Side-chain changes in a minibinder against archaeal ribosomal protein uL13

The binder covers a surface of helices and loops on uL13, a protein of the archaeal large ribosomal subunit. This surface mixes nonpolar patches of alanine, leucine, methionine and proline with many positively charged residues, mostly lysines. Their long side chains offer both a charged tip for salt bridges and a hydrocarbon stem to pack against.

Target sequence: MAVIDGTDLILGRMAAIVAKRALLGEKIDIINCENIIIAGDKKSVLEAYKIKAKRGCPLKGPFFQKMPDRFTRRAIRGMLPYKKEKGKNAFKRIMCYLGAPDEFKENKPESPEAAKITKGKILKYTTVGELCKNLK

Starting binder, 76 residues: DDGEYKLAFGGPGDLSASDIAAIKNFFKVRDAFLAANDDADDEEDDEDDFNSPDTLAWRKAFKAFVQIIDPDYEDQ

Structure prediction before any mutation:
């Protein structure tokens, strides 16, 4: 069982690491999901995700993406073979949270170096929280 | 403009052309895997990772993909 602090972690890199560990059977809780980094120009990132949101439901789809914890968990699912039972079970081992729930205060959160924003050499970025606020 | 890998991984900043190609290959293999297993809830394929060619292809592509992101974390 692991608790990962999402603060300053690049979304896709973190998602790949989390997916791998969950496939090996590890239970992973991700906290501070609103502070996860999405690389790229803010306007370009927002536009790309607006297009993806419209494909699901042209009139009402954007409302399902305004929660950073759900947004993050969806991104992790995209790294899993969730059509196979092993992938479905791995996805069940992953939980995402806004802020830091009290039940994790005795756990020392991990911050994987491989996913840190410093590894990406990112000049422009936004956060999952900021993106979700602007998705309508 | 930006592909899924750029949105998820920070663009080409620290990624080489070969790294980007490997990441794009994973997404191709993933899409093929999902298409081939659209109706599959087969836990036996998951328990025996060597029984299905598409599962083996996905595993290879995913392992290569994770090595780019986290070279120090190796699945046994």

The binder has four helices joined by loops. Each mutant is made from the best design so far and compared with it, and its mutations are carried forward only where stated. All structures and effects described here are a model's predictions, and none has been tested by experiment.

Mutant 1. With Phe50Trp, the binder is predicted to grip the target more tightly. Phe50, in the binder's third helix, has no consistent partner, whereas tryptophan rests against target Pro81 and Lys86. The larger ring probably spans a gap that phenylalanine leaves open. The mutation is carried forward.

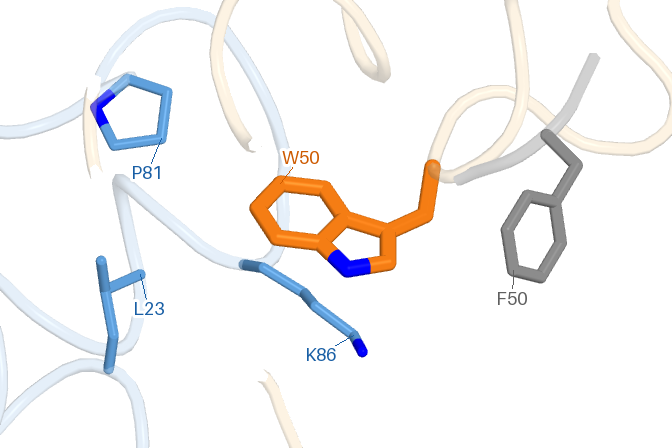
Phe50Trp near target Leu23, Pro81 and Lys86, with the old binder laid onto the new pose, the old side chain gray, the new one orange and target residues blue. Dashes in these pictures mark polar contacts in a single prediction; the text goes by what most predictions agree on, which may be fewer bonds.

Mutant 2. The variant assessed here is Arg30Trp/Leu34Phe, and its predicted binding is far weaker than that of the best design so far. In the binder's second helix, Arg30 hydrogen-bonds to the backbone of target Gly78, and Leu34 lies against target Tyr82. The mutant cannot be placed reliably on the target. Two bulky rings may crowd this region, but neither can be blamed alone.

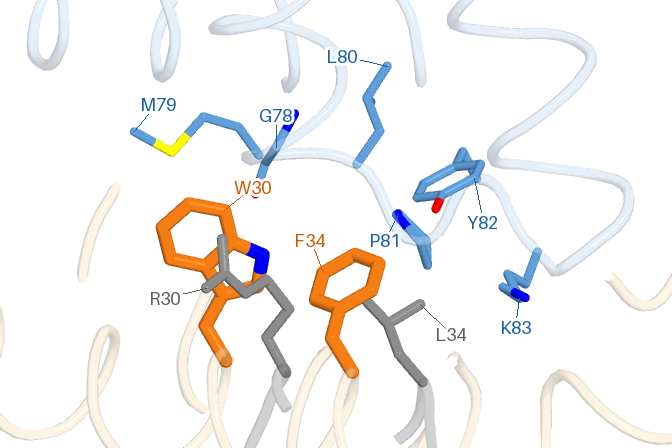
Arg30Trp/Leu34Phe with the target stretch from Gly78 to Lys83.

Mutant 3. Glu47Asp/Ile69Phe has a roughly neutral influence on modelled binding. In the binder's third helix, Glu47 has no regular contact and Asp47 only grazes target Lys84. In the fourth, position 69 keeps target Arg13 and Ile17 and trades Ala114 for Ala16. Contacts appear elsewhere, but binder Asn37 loses its hydrogen bond to target Lys84, so gains and losses may cancel.

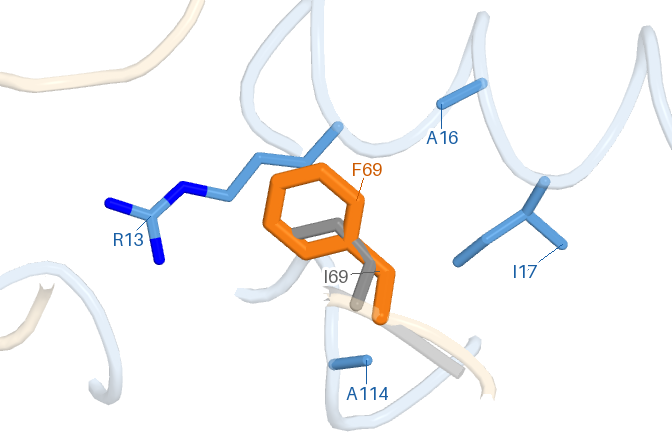
Ile69Phe with target Arg13, Ala16, Ile17 and Ala114.

Mutant 4. For Leu7Phe, the model expects binding to hold. Leu7, in the binder's first helix, sits against target Val45, Ala48 and Tyr49. Phenylalanine exchanges Tyr49 for Ser44, and its backbone hydrogen-bonds to that of target Ala39. Either nonpolar side chain seems to cover this patch adequately, and leucine stays.

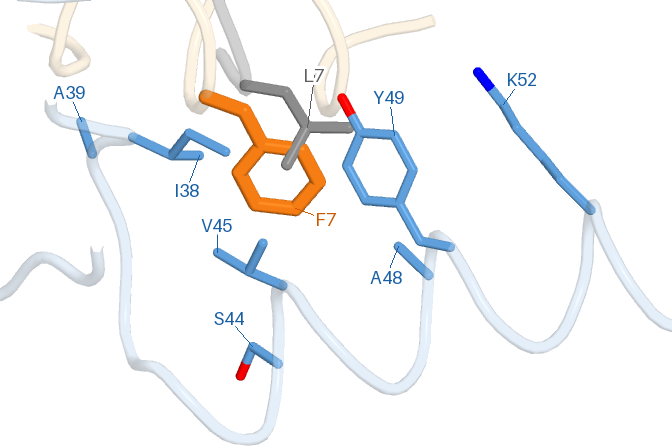
Leu7Phe with target Ala39, Ser44, Val45, Ala48 and Tyr49.

Mutant 5. As a variant of the best design so far, Phe62Tyr is predicted to be a weaker binder. Phe62, in the binder's fourth helix, lies across target Ala19, Lys20 and Leu23. Tyrosine hydrogen-bonds to the target backbone at Ala16 and Lys20 but packs only against Lys20, whose salt bridge passes from binder Asp70 to Asp75. The new hydrogen bonds apparently do not repay the lost nonpolar contact.

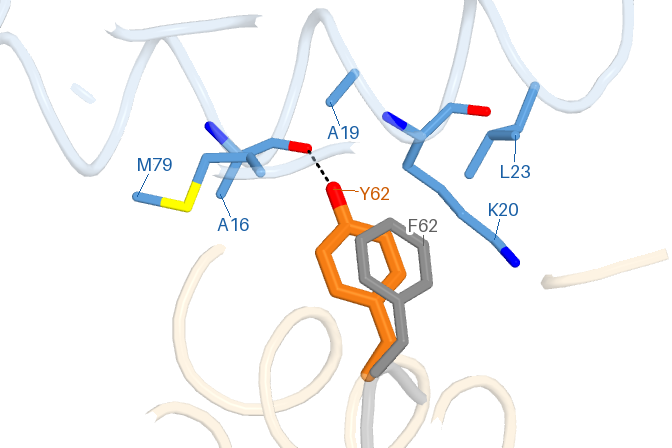
Phe62Tyr with target Ala16, Ala19, Lys20 and Leu23.

Mutant 6. The Asn37His variant's computed affinity stays about level with that of the best design so far. Asn37, in the binder's second helix, touches target Lys83 and hydrogen-bonds to Lys84. Histidine leans on both lysines without that bond, so packing by its ring may make up the difference. Asparagine is retained.

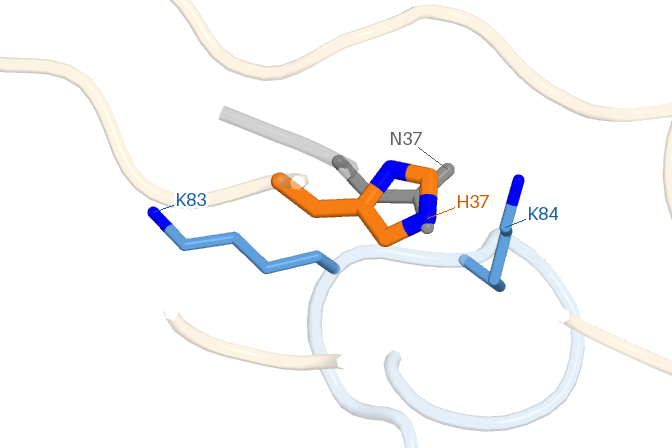
Asn37His with target Lys83 and Lys84.

Mutant 7. With Leu15Lys/Phe62Gln, the binder is expected to hold the target less tightly. Leu15, in a binder loop, just reaches target Arg13, while lysine finds no lasting partner. Binder Gln62 keeps target Lys20 but gives up Ala19 and Leu23, and binder Asp70 loses its salt bridge to Lys20. Lost ring packing is a plausible cause, though a positive charge near Arg13 could also contribute.

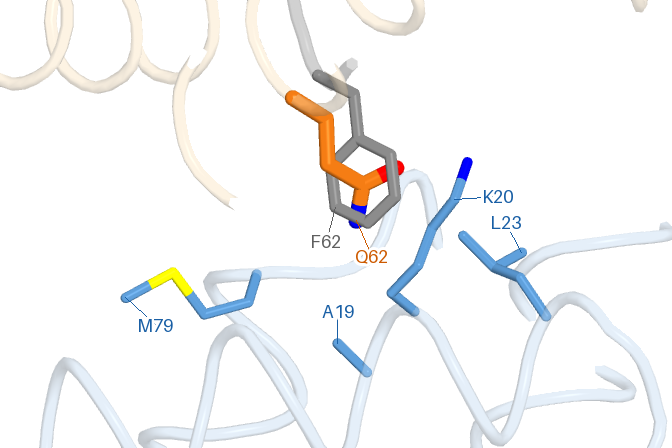
Phe62Gln with target Ala19, Lys20, Leu23 and Met79.

Mutant 8. Here the variant is Phe26Leu, whose modelled binding is far weaker than that of the best design so far. Phe26, in the binder's second helix, presses against target Met79, and with leucine the model finds no dependable arrangement of the complex. Aromatic rings pair well with methionine, and this one may also brace the binder's fold.

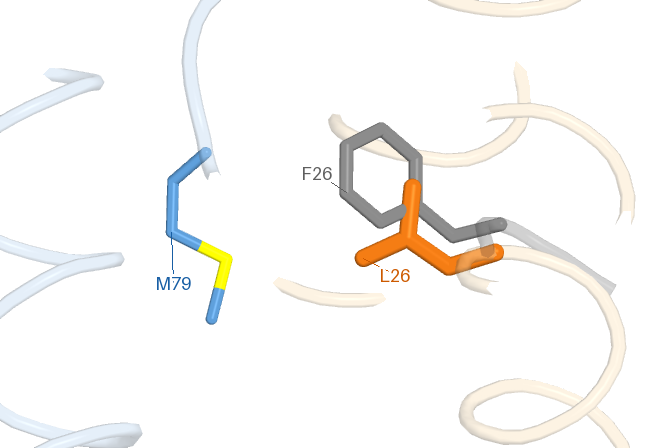
Phe26Leu with target Met79.

Mutant 9. Ala8Met/Phe65Met, within the binding region, is predicted to favor binding. In the binder's first helix, Met8 keeps alanine's backbone hydrogen bond to target Gly12 and adds packing against Leu11 and Gly12. In the fourth, Met65 retains target Ala16 but loses Met79, which binder Phe9 now reaches. Salt bridges also form from binder Asp14 and Asp38 to target Lys119 and Lys83, respectively. The extra contacts may explain the gain, but the mutations cannot be credited separately. Both are carried forward.

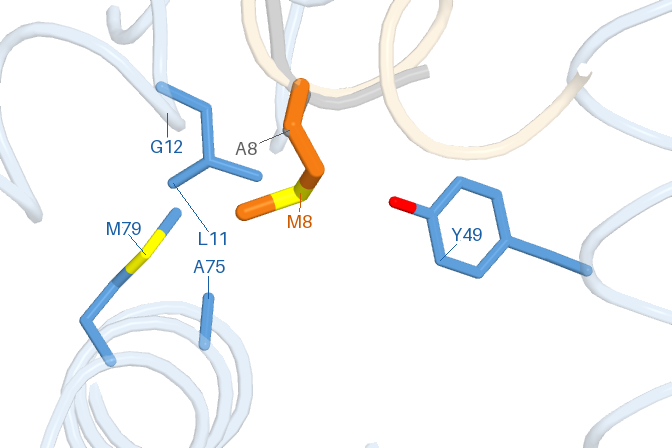
Ala8Met with target Leu11, Gly12, Tyr49, Ala75 and Met79.

Mutant 10. For Asp49Ala/Ile69Phe, the model expects binding to rise. Position 49, in the binder's third helix, only brushes target Lys84 before and after, and position 69 keeps target Arg13 and Ile17. Binder Tyr73 gains target Leu24, while binder Asp14 and Arg30 lose their bonds to target Lys119 and Gly78. These contacts do not explain the improvement, and Ile69Phe was also part of the neutral mutant 3. Both mutations are carried forward.

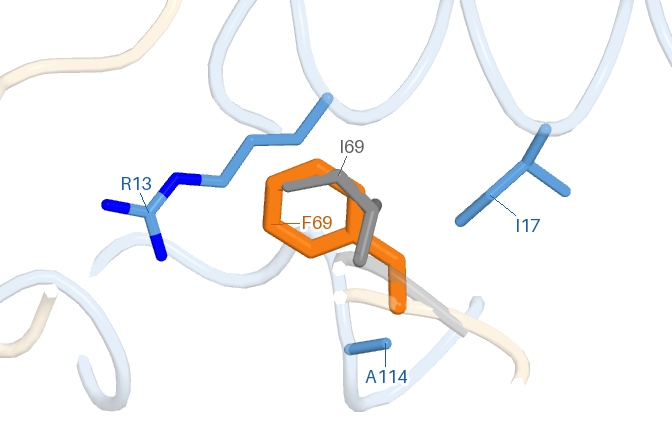
Ile69Phe with target Arg13, Ile17 and Ala114.

Mutant 11. As a variant of the best design so far, Phe9Val/Asp70Ala is a weaker binder in the model. Val9, in the binder's first helix, preserves the contacts with target Gly12 and Arg13 but falls short of Met79. In the binder's last loop, Ala70 forfeits the salt bridge to target Lys20 and merely skims Ile17. Either loss could matter, and polar contacts gained elsewhere apparently do not compensate.

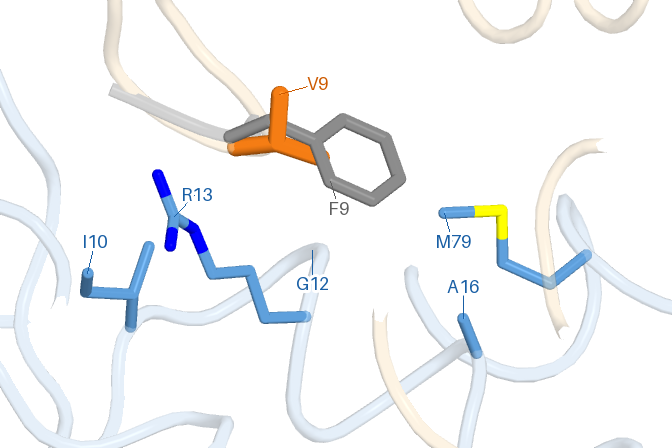
Phe9Val with target Gly12, Arg13 and Met79.

Mutant 12. The Val66Trp variant's predicted affinity sinks below that of the best design so far. Both side chains reach target Lys20 from the binder's fourth helix, so the added bulk brings no new partner. Binder Tyr73 and Gln76 meanwhile lose target Leu24, which suggests that tryptophan displaces the binder's tail.

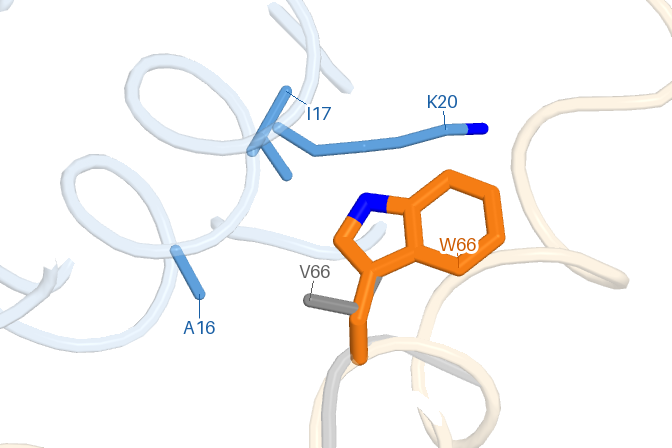
Val66Trp with target Ala16, Ile17 and Lys20.

Mutant 13. With Phe62Leu, the binder is predicted to bind less strongly. Where phenylalanine covers target Ala19, Lys20 and Leu23, leucine makes only glancing contact with Leu23 and Met79. Binder Trp50 and Trp58 pick up contacts with those two residues, but the second helix loses some packing. Nonpolar character alone seems insufficient without the ring's reach and flat shape.

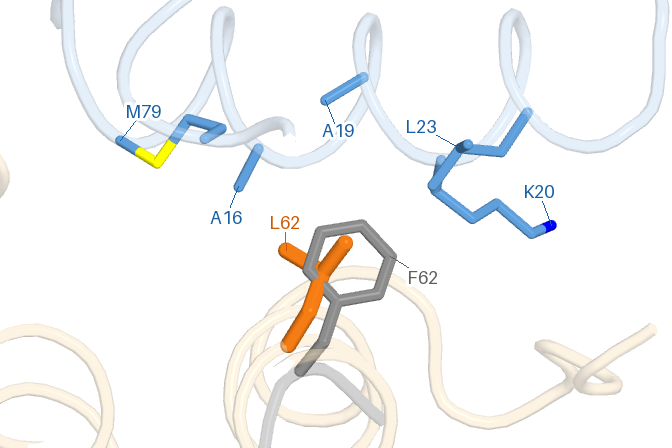
Phe62Leu with target Ala19, Lys20, Leu23 and Met79.

Mutant 14. The variant under assessment is Met65Trp, and its computed binding is far weaker than that of the best design so far. In that design, binder Met65 touches both Ala16 and Met79 of the target, and tryptophan does too. However, binder Phe9, Leu34 and Phe69 lose target Met79, Lys83 and Ile17, respectively. The rigid double ring may act as a wedge where flexible methionine fits.

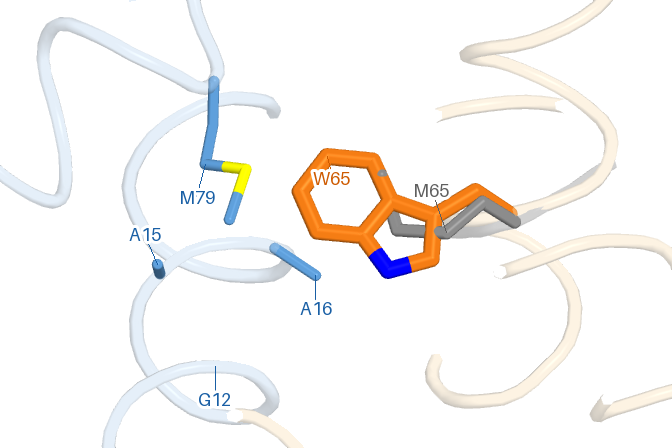
Met65Trp with target Gly12, Ala15, Ala16 and Met79.

Mutant 15. Leu15Pro/Phe27Ile strongly disfavors binding in the model. Binder position 15 remains in marginal contact with target Arg13, while Ile27, in the second helix, loses phenylalanine's hold on target Met79. Binder Pro12 gains contacts and Asp14 loses target Gly120, hinting that the new proline reshapes the loop. The altered loop, the missing ring or both could be responsible.

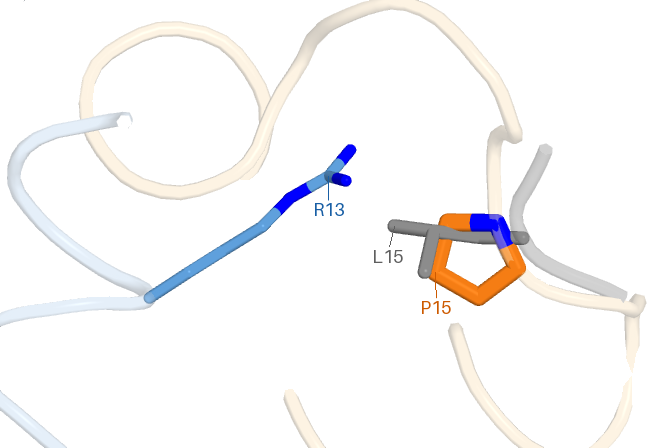
Leu15Pro with target Arg13.

Mutant 16. For Ala17Asp/Leu34Glu, the model expects little change in binding. Both positions lie in the binder's second helix, where residue 17 has no stable target contact in either form. Glu34 gives up leucine's packing against target Tyr82 and Lys83 and scarcely reaches the latter. Attraction to nearby lysines, or the restored hydrogen bond from binder Arg30 to target Gly78, may offset the loss. Neither mutation is kept.

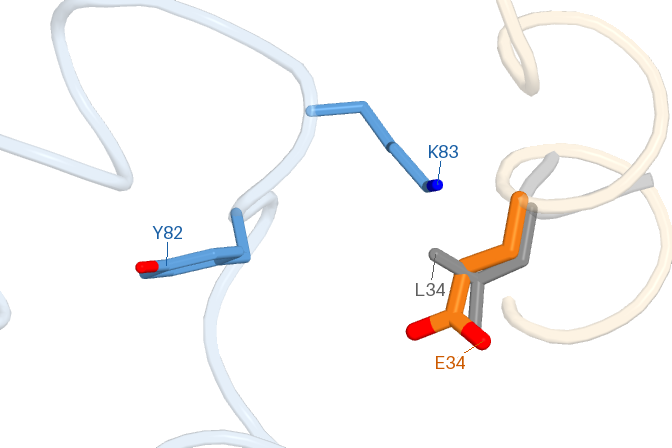
Leu34Glu with target Tyr82 and Lys83.

Mutant 17. As a variant of the best design so far, Phe62Asp is predicted to be a far weaker binder. Aspartate abandons target Ala19, Lys20 and Leu23 and only grazes Met79, while binder Phe27 and Tyr73 lose target Met79 and Leu24. A short, charged side chain probably leaves this nonpolar patch unfilled and is also costly to remove from water.

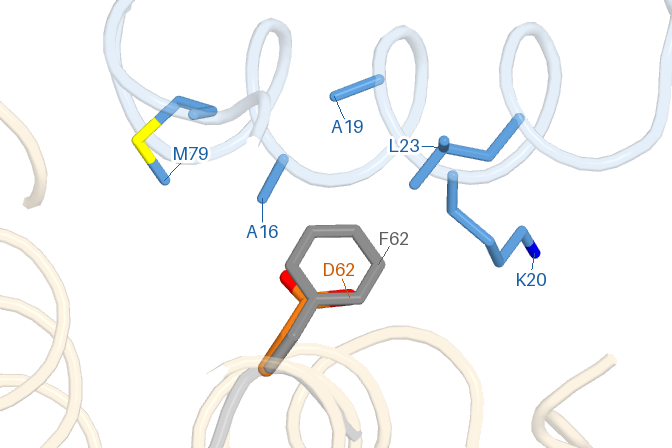
Phe62Asp with target Ala19, Lys20, Leu23 and Met79.

Mutant 18. The Met8Gln/Asp38Ala variant's affinity is expected to stay level with that of the best design so far. Binder Gln8 keeps the backbone hydrogen bond to target Gly12 without methionine's packing, and Ala38, in the second helix, drops the salt bridge to target Lys83. Binder Asp14 and Arg30 regain their bonds to target Lys119 and Gly78, perhaps balancing these losses. The pair is not carried forward.

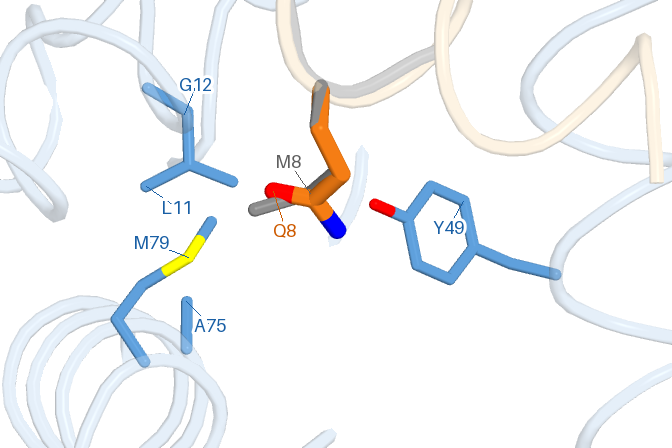
Met8Gln with target Leu11, Gly12, Tyr49, Ala75 and Met79.

Mutant 19. With Ser16Thr/Glu44Asp, the binder is predicted to bind much as before. Both are conservative changes in binder loops: position 16 has no regular partner, and position 44 only brushes target Glu85 in either form. Their peripheral location probably explains the tolerance, although binder Phe27 loses target Met79. Neither is kept.

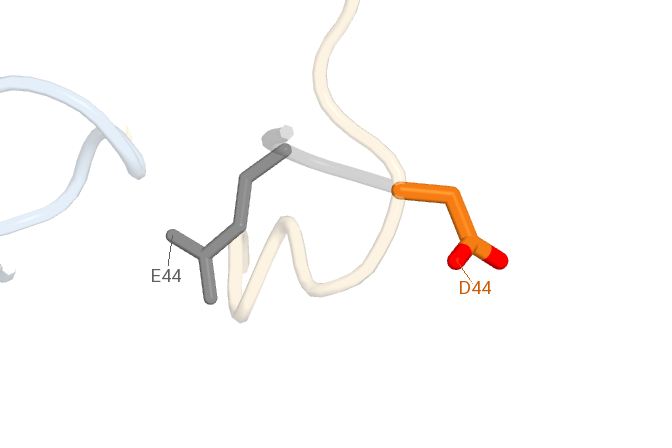
Glu44Asp, with the old binder laid onto the new pose and no target residue close enough to be drawn.

The best design overall is mutant 10, which carries Ala8Met/Asp49Ala/Phe50Trp/Phe65Met/Ile69Phe. Its predicted binding is far better than that of the starting binder, and its interface is modelled with confidence.

Final sequence: DDGEYKLMFGGPGDLSASDIAAIKNFFKVRDAFLAANDDADDEEDDEDAWNSPDTLAWRKAFKAMVQIFDPDYEDQ

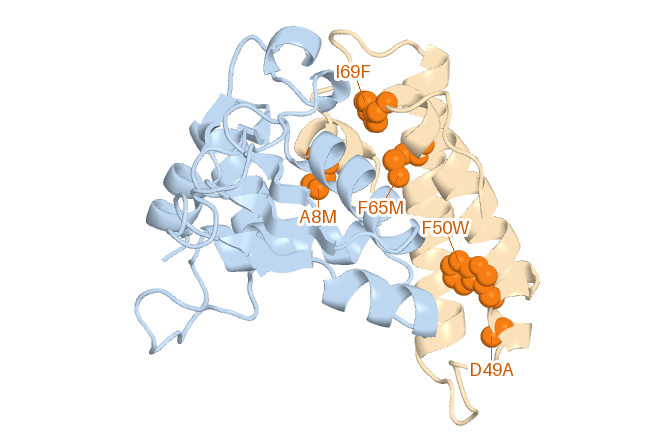
The final complex, with the target pale blue, the binder pale orange and side chains that differ from the start shown as orange spheres.

Against this target, the predictions favor closely fitted nonpolar side chains around Met79 and along the helix bearing Ala16, Ala19, Lys20 and Leu23. Phenylalanine at binder position 62 is the clearest preference, since every variant replacing it fares worse. The ring at 26 is strongly preferred to leucine, and those at 9 and 27 seem worth keeping, though they were changed only alongside other positions. Tryptophan is favored at 50, where it joins binder Phe33 and Trp58 around target Pro81. Methionines at 8 and 65 are supported only as a pair, as are alanine at 49 and phenylalanine at 69.

Around this core, the favored design keeps backbone hydrogen bonds from binder positions 8 and 9 to target Gly12 and Arg13, and sets aspartates at 14, 38 and 70 against target Arg13, Lys83 and Lys20. Binder positions 7 and 37 appear more forgiving, and 34 and 38 each change without predicted cost in one paired mutant. The predictions argue against shrinking the central rings, putting a polar or charged group at 62, and forcing tryptophan into 65 or 66, where smaller side chains already reach the target.